The binder covers a mainly helical face of a phage gp6-like head-tail connector protein, together with neighboring loops. This surface mixes aliphatic and aromatic side chains with charged and polar ones. The binder is an antibody Fv. All structures and binding effects described here are predicted by computation, not measured.

Target sequence: MWPTLSDCKAQCNIDDDNSFDDGVLVTYLFAAKNHIAVTLNRKIVDKTSDIINENDLALDTGAGDSLRLALLLIVGHWYLNRESTSTLTVKEVPMSFNALLQPYRVY

Starting binder: VH: QVQLVESGPALVKPTQTLTLTCSFSGFSLSIDDMDISWIRQPPGKALEWLALILGDDVKAYSSSLKTRLTISKDTSKSQVVLTMTNMDPVDTATYYCARMLFENNGAEMGFDLWGRGTLVTVSS VL: QPVLTQPPSASGTPGQRVTISCSGSSSNIGSSTVSWYQQVPGTAPKLLIYGNDERPSGVPDRFSGSKSATSASLAISGLQSEDEADYYCAAQDKRLGQFMVFGGGTKLTVL

Predicted structure:
């Protein structure tokens, strides 16, 4: 499973009962998932049973830990920098983001 | 193509719980591929966003209404369900479900497909 | 009161150009993209503009949007009688715990 909104709040040091940034965090969470899928050139699914195409990648495999960490890193990065939701193109990503994803990329 | 239809009671008494369903159909779409919001409009007034549920079950709620709202999906019926507790006459409105649009990596947001809406009156 | 401020009404004659303003702040229009909705009375809203200035398929090019700083504008050129409707701007707001906030709406009358 992808990290929840609560997991993203923990990453950003936001109390779980503070819903003030929920809308922005939903936008970051959506953008992070899309960016990971594009970076890997793969469709990401929750479970191995949801795989339709041979290049699909399931989050319930060993790759899932790396993808969840990459998501939390980029969401935390955008939150720390207070990125405008109108410009969620990533000029620079944390080096650990790319390192977590590189083993699972399909060319 | 894809159609959204809201259903639920037209009349609700104060303190009761409102349950609304958003049903959708389309040739190639499933509920797990749909990002949905509920939005309401009191008679003669502006639109107000209530809640969202993304295809992967991420949820968010209007902060002022969070304690009264629950959003979920029923994949077996291709439905999204909104529950709102402790209804009050000020909650009288037309309730819409709407498909969310996310373009340009989520930077460009909107509601590109709306149901016809369902009027809910809260009165004794 | 609505977070995004619109004039409550606007009017024009057929063929004119009309603009509808939407005034916000750095927490909404200043930091997110604007969308616009047309609502003919008795019907559901329809998306006219997203991403500040993009038109979805089927929306005539006489509808255009723009954004500057914390304000947005919808322009309707070549005004037609069927443009008589309510118009709402919307944007994400980073301070209010709302995924999307809407303007108070502008009732456009075609004279």
């Amino acid at each position: 499973m992808w990290p929840t909104l609560s997991d993203c709040k923990a990453q950003c040091n936001i109390d779980d009962d503070n819903s003030f940034d929920d809308g922005v965090l939903v936008t970051y969470l959506f953008a992070a998932k899309n960016h990971i899928a594009v970076t890997l050139n793969r469709k990401i699914v929750d479970k191995t049973s949801d795989i339709i195409n041979e290049n699909d990648l399931a989050l319930d495999t060993g790759a899932g830990d790396s993808l969840r960490l990459a998501l939390l890193l980029i969401v935390g990065h955008w939150y720390l920098n207070r990125e405008s939701t109108s410009t969620l193109t990533v000029k620079e990503v944390p080096m650990s983001f790319n390192a977590l994803l590189q083993p699972y990329r399909v060319y | 193509q894809v159609q959204l239809v809201e259903s639920g009671p037209a009349l609700v008494k104060p303190t009761q719980t409102l349950t609304l369903t958003c049903s959708f159909s389309g040739f190639s779409l499933s509920i797990d591929d749909m990002d949905i919001s509920w939005i309401r409009q009191p008679p003669g007034k502006a639109l107000e966003w209530l809640a969202l549920i993304l295809g992967d079950d991420v949820k968010a709620y209007s902060s002022s209404l969070k304690t009264r709202l629950t959003i979920s999906k029923d994949t077996s019926k291709s439905q999204v369900v909104l529950t709102m507790t402790n209804m009050d006459p000020v909650d009288t409105a037309t309730y819409y479900c709407a498909r969310m649009l996310f373009e340009n990596n989520g930077a460009e947001m909107g509601f590109d497909l709306w149901g016809r809406g369902t009027l809910v009156t809260v009165s004794s | 009161q609505p977070v995004l401020t619109q004039p409550p009404s606007a009017s024009g004659t057929p063929g004119q150009r009309v603009t509808i303003s939407c005034s916000g702040s750095s927490s909404n229009i200043g930091s997110s993209t604007v969308s616009w909705y047309q609502q003919v009375p008795g019907t559901a809203p329809k998306l006219l503009i997203y991403g500040n200035d993009e038109r979805p398929s089927g929306v005539p090019d006489r509808f255009s949007g723009s954004k500057s700083a914390t304000s947005a504008s919808l322009a309707i050129s070549g005004l037609q009688s069927e443009d008589e409707a309510d118009y709402y701007c919307a944007a994400q707001d980073k301070r209010l715990g709302q995924f999307m906030v809407f303007g108070g709406g502008t009732k456009l009358t075609v004279l």

Binder residues are marked HC (heavy chain) or LC (light chain), and unmarked residues belong to the target. Numbering is sequential along each chain and follows no antibody scheme. Each mutant is made from, and compared with, the baseline, the best design so far.

## Mutant 1

HC p.Gly106Val replaces a CDR-H3 glycine that grazes target Thr27 and Phe30. The predicted annotation is affinity-reducing. The mutant cannot be placed reliably on the target, so its contacts are unknown. Valine may be too bulky here, or may restrict a backbone shape that glycine permits. The baseline stands.

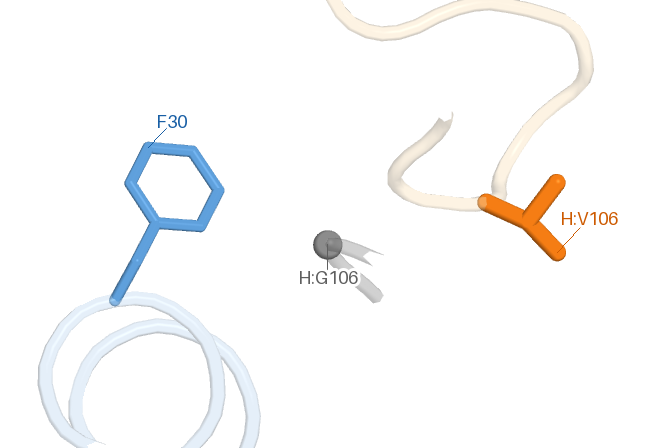
HC p.Gly106Val, overlaid on the baseline pose near target Phe30, with the old side chain gray, the new one orange and target residues blue. In every panel, a dashed line is a polar contact in that particular model; some don't hold up in repeat predictions, and the text doesn't count them.

## Mutant 2

LC p.Arg95Ser shortens a CDR-L3 residue in slight contact with target Phe20. The predicted hold on the target is about unchanged. Serine also just brushes Phe20, and framework HC Lys66 gains contact with Ser19. The arginine apparently contributes little in this setting, and the baseline is retained.

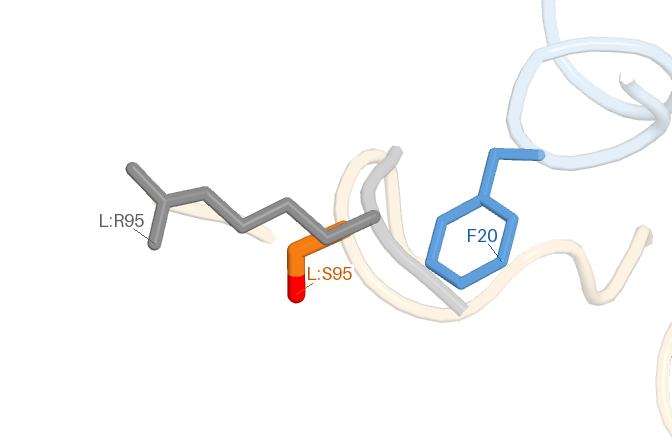
LC p.Arg95Ser beside target Phe20.

## Mutant 3

HC p.Asn104Asp/p.Ala107Phe alters two CDR-H3 residues: the asparagine has no consistent target contact, and the alanine rests against Ser86. For this mutant, predicted affinity improves greatly. HC Asp104 likewise lacks a stable partner, whereas HC Phe107 settles against Tyr28, Ala31 and Trp78. Burying a ring in this hydrophobic patch is a plausible explanation, although neither substitution is tested alone. Both enter the baseline.

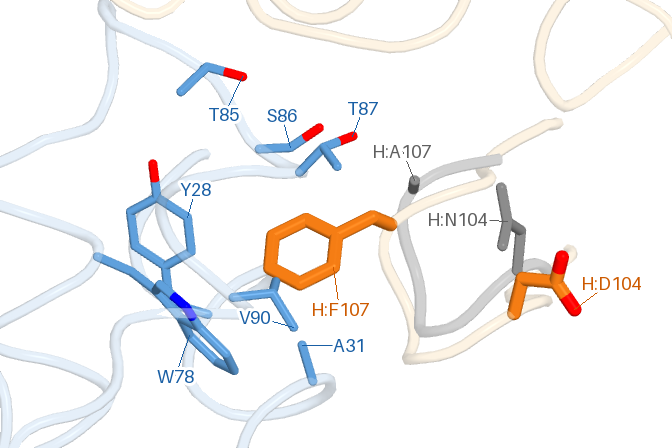
HC p.Asn104Asp/p.Ala107Phe with target Tyr28, Ala31, Trp78, Thr85, Ser86, Thr87 and Val90.

## Mutant 4

HC p.Asn105Ser changes a CDR-H3 residue that skims target Ala31 and Asn34. The computed effect is roughly neutral for binding. Serine lightly meets the same residues and His35, suggesting that neither small polar side chain engages this helix much. The substitution is not carried forward.

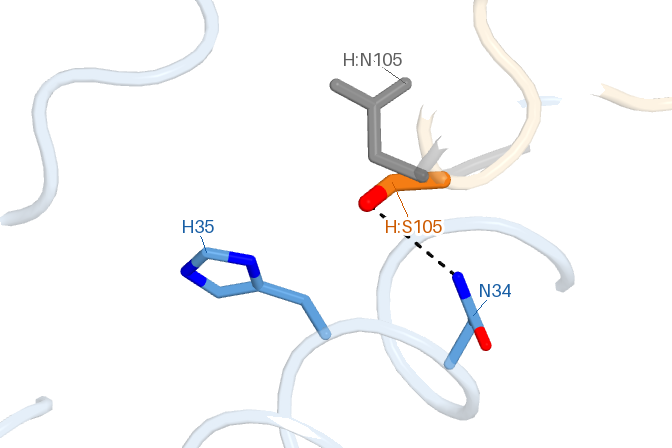
HC p.Asn105Ser near target Asn34 and His35.

## Mutant 5

HC p.Asp56Asn neutralizes a CDR-H2 aspartate that forms a salt bridge with target Lys33. The prediction would seem to leave affinity far lower, and no dependable pose emerges. Asparagine is close to aspartate in size and shape, so the missing charge is the likely cause. HC Asp56 stays.

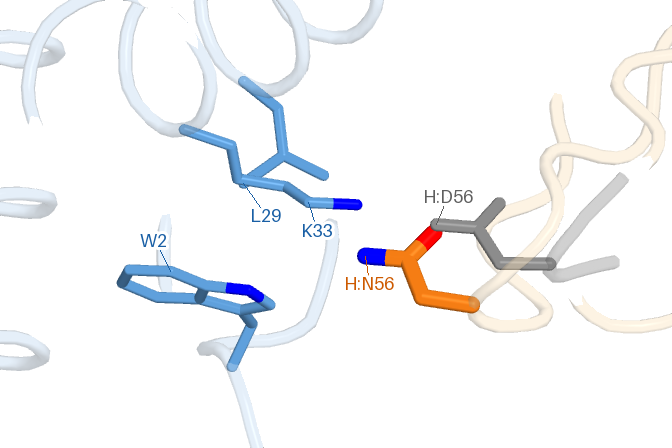
HC p.Asp56Asn with target Trp2, Leu29 and Lys33.

## Mutant 6

HC p.Val58Asp/LC p.Lys94Glu introduces two acidic residues. The CDR-H2 valine lies against target Val26 and Leu29, and the CDR-L3 lysine against Val24 and Arg82. This mutant is predicted to be affinity-lowering.

The binder shifts, and HC Asp58 now meets Thr4 and Leu5, hydrogen-bonding to the Leu5 backbone. LC Glu94 keeps Val24 but sits near the like-charged Glu83. HC Ser63 loses Phe20, and LC Ser31 loses Glu83. Lost hydrophobic contact and charge repulsion may both contribute. Neither substitution is kept.

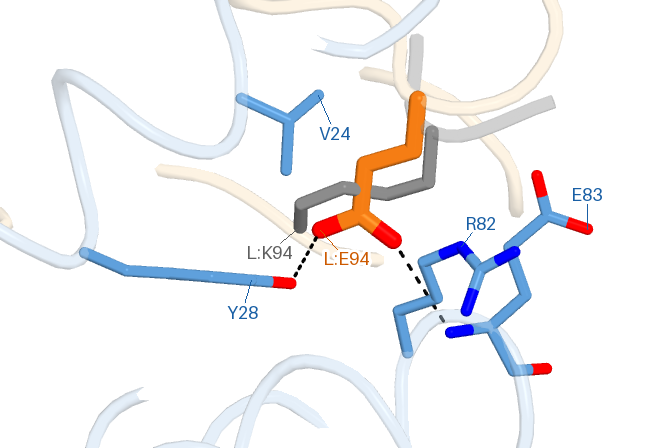
LC p.Lys94Glu among target Val24, Tyr28, Arg82 and Glu83.

## Mutant 7

HC p.Asn105Tyr places an aromatic ring where asparagine only brushes target Ala31 and Asn34. The predicted annotation is strongly affinity-enhancing. Tyrosine lies along Ala31, Asn34, His35 and Val38, and its backbone hydrogen-bonds to Asn34. LC Lys94 also gains a hydrogen bond to the Arg82 backbone. The ring probably covers helical surface that asparagine and serine are too small to fill. This mutant becomes the baseline.

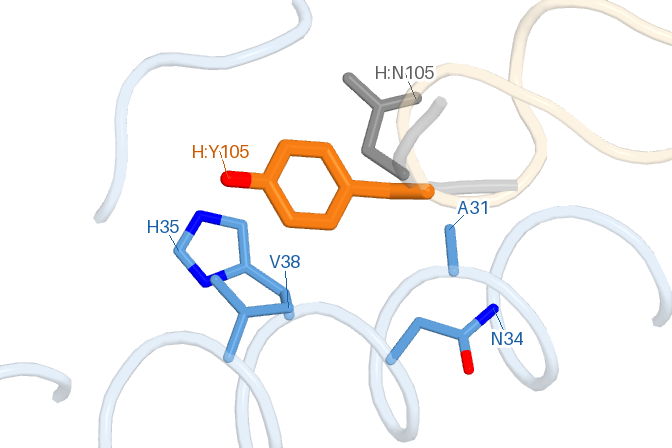
HC p.Asn105Tyr with target Ala31, Asn34, His35 and Val38.

## Mutant 8

HC p.Asp56Asn is applied to the new baseline, where the aspartate still pairs with target Lys33. The modelled hold on the target loosens sharply. Asparagine makes only a glancing contact with the lysine. The salt bridge thus appears important even with the added CDR-H3 packing, and the aspartate remains.

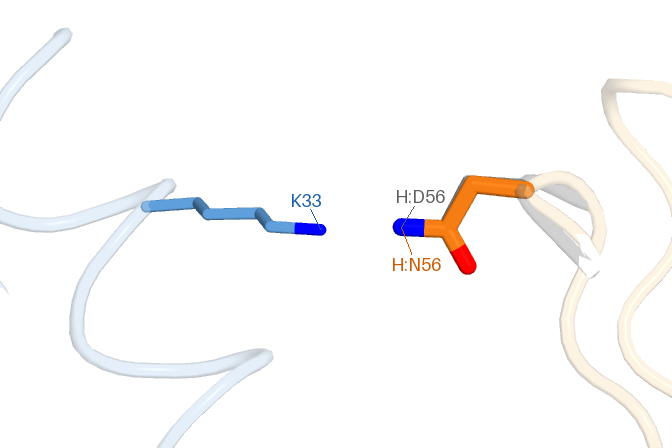
HC p.Asp56Asn beside target Lys33.

## Mutant 9

HC p.Val58Asp alone replaces a valine that here contacts target Val26. For this mutant, predicted affinity declines. The aspartate forms a salt bridge with Lys33 but gives up the packing against Val26. Because HC Asp56 already pairs with Lys33 in the baseline, another carboxylate may add too little to repay that loss. The valine is retained.

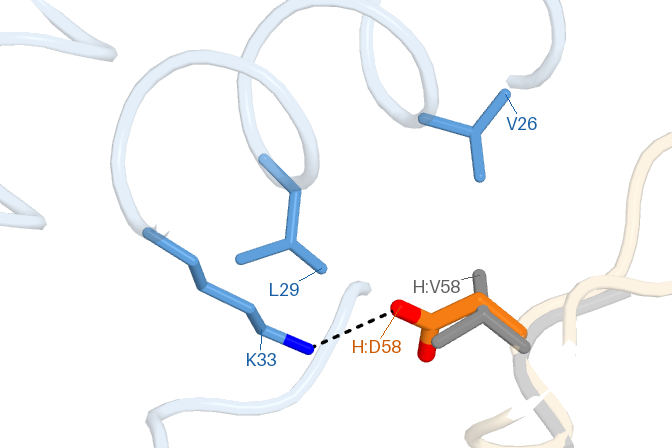
HC p.Val58Asp with target Val26, Leu29 and Lys33.

## Mutant 10

HC p.Val58Asp/p.Met100Glu again replaces the valine next to target Val26, along with a CDR-H3 methionine that has no persistent target contact. The computed effect is highly unfavorable for binding.

HC Asp58 pairs with Lys33, HC Glu100 finds no lasting partner, and the binder moves. HC Leu54 gains Phe30, but HC Leu52 loses Val26, HC Lys66 loses Ser19 and HC Tyr105 loses Ala31. The drop exceeds that of mutant 9, suggesting a further cost from the glutamate, perhaps through disturbed loop support. Both substitutions are discarded.

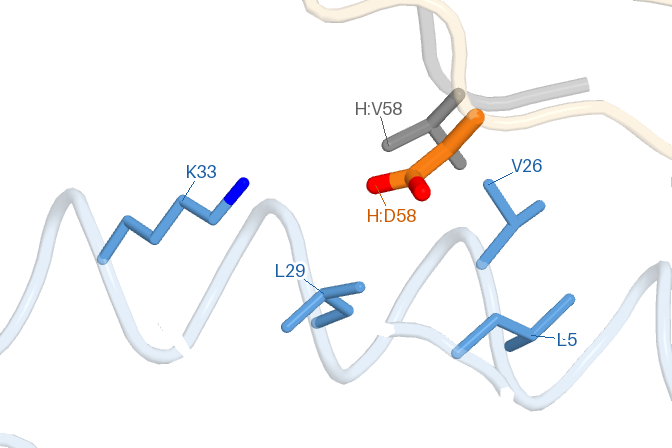
HC p.Val58Asp with target Leu5, Val26, Leu29 and Lys33.

## Mutant 11

LC p.Met100Arg puts a charge at a CDR-L3 position without regular target contact. In the model, it would seem to leave affinity lower. Arginine does not engage the target either. HC Tyr105 gains Val90, but the salt bridge that HC Asp104 makes with Lys91 in this baseline disappears, as does the packing of HC Met109 with Thr27 and of LC Lys94 with Arg82. The effect is presumably indirect, and the methionine stays.

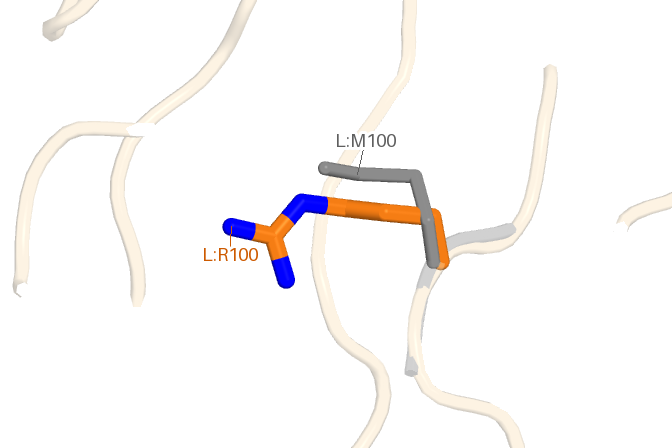
LC p.Met100Arg, with no target residue near enough to be drawn.

## Mutant 12

HC p.Leu54Gly/LC p.Ser26Tyr removes a CDR-H2 side chain resting against target Val26 and enlarges a CDR-L1 residue that grazes Glu83. This mutant is predicted to be strongly affinity-lowering. LC Tyr26 reaches Thr85, but HC Gly54 has no sustained target contact. HC Tyr105 also loses its packing with Ala31 and Asn34 and its hydrogen bond to Asn34. Removing the leucine may undermine the fit, though the two effects cannot be separated. The baseline stands.

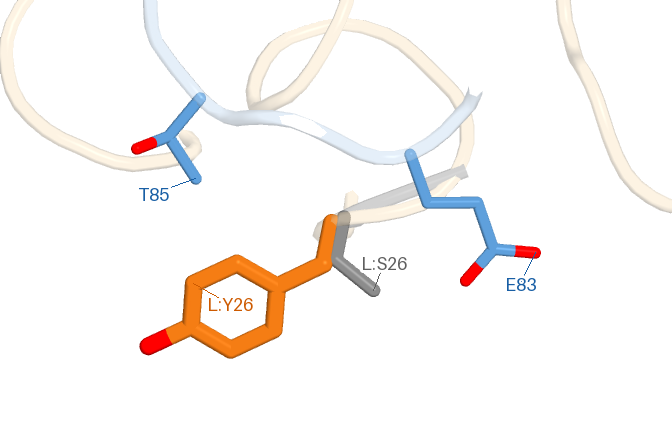
LC p.Ser26Tyr near target Glu83 and Thr85.

## Mutant 13

HC p.Ala60Val enlarges a CDR-H2 residue lying against target Asp22. The predicted annotation is strongly affinity-reducing. Valine keeps Asp22 and reaches Val26, while HC Leu52 loses its contact with Val26. The branched side chain may crowd an already well-fitted patch. The alanine is kept.

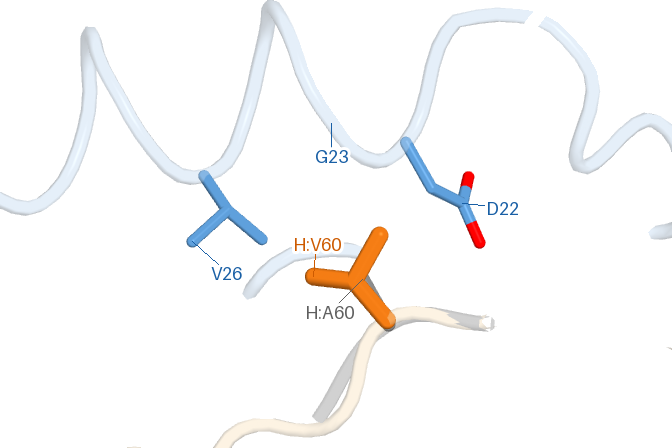
HC p.Ala60Val with target Asp22, Gly23 and Val26.

## Mutant 14

HC p.Tyr105Asp replaces the ring that spans target Ala31, Asn34, His35 and Val38. The predicted hold on the target loosens. Aspartate preserves the backbone hydrogen bond to Asn34 and both touches and hydrogen-bonds to His35, but packing with Ala31, Asn34 and Val38 is lost. Polar bonding apparently cannot replace the ring's broad coverage, so the tyrosine remains.

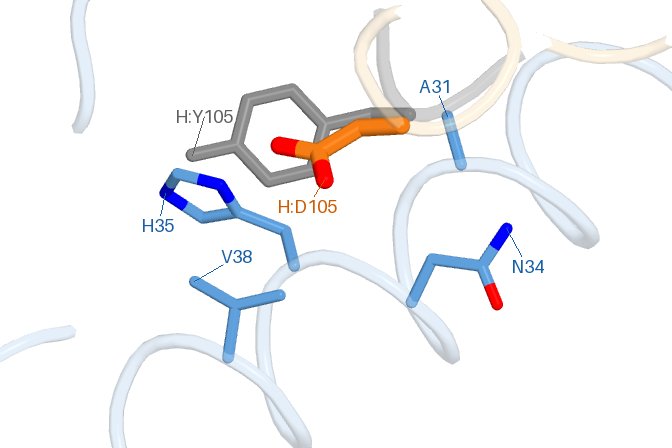
HC p.Tyr105Asp with target Ala31, Asn34, His35 and Val38.

## Final design and target preferences

The best design is mutant 7, carrying HC p.Asn104Asp/p.Asn105Tyr/p.Ala107Phe. Its interface is modelled with confidence, and it is predicted to bind far better than the starting Fv.

Final binder: VH: QVQLVESGPALVKPTQTLTLTCSFSGFSLSIDDMDISWIRQPPGKALEWLALILGDDVKAYSSSLKTRLTISKDTSKSQVVLTMTNMDPVDTATYYCARMLFEDYGFEMGFDLWGRGTLVTVSS VL: QPVLTQPPSASGTPGQRVTISCSGSSSNIGSSTVSWYQQVPGTAPKLLIYGNDERPSGVPDRFSGSKSATSASLAISGLQSEDEADYYCAAQDKRLGQFMVFGGGTKLTVL

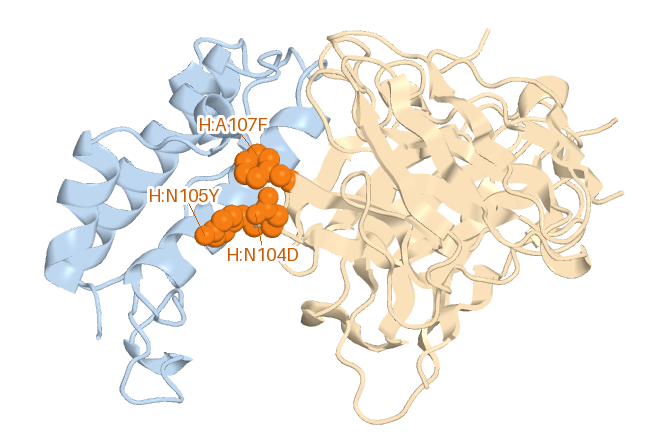
The final complex, with the target pale blue, the binder pale orange and side chains that differ from the start as orange spheres.

The predictions favor aromatic side chains in CDR-H3: HC Tyr105 along target Ala31, Asn34, His35 and Val38, and HC Phe107 against Tyr28, Ala31, Trp78 and Val90. The latter is supported only jointly with HC Asp104, which pairs with Lys91 in the final model. In CDR-H2, they favor a negative charge at HC position 56 for Lys33, and aliphatic HC Leu52, Leu54 and Val58 around Val26. The light chain adds LC Gln92, hydrogen-bonded to Thr27 and the Gly23 backbone, and LC Lys94, next to Val24, Arg82 and Glu83.

The predictions disfavor valine in place of the small HC Gly106 or Ala60, an acid at HC position 58, and, more tentatively, a charge replacing either chain's Met100. On this surface they reward filling uncovered patches while preserving the existing hydrophobic fit and the salt bridge to Lys33.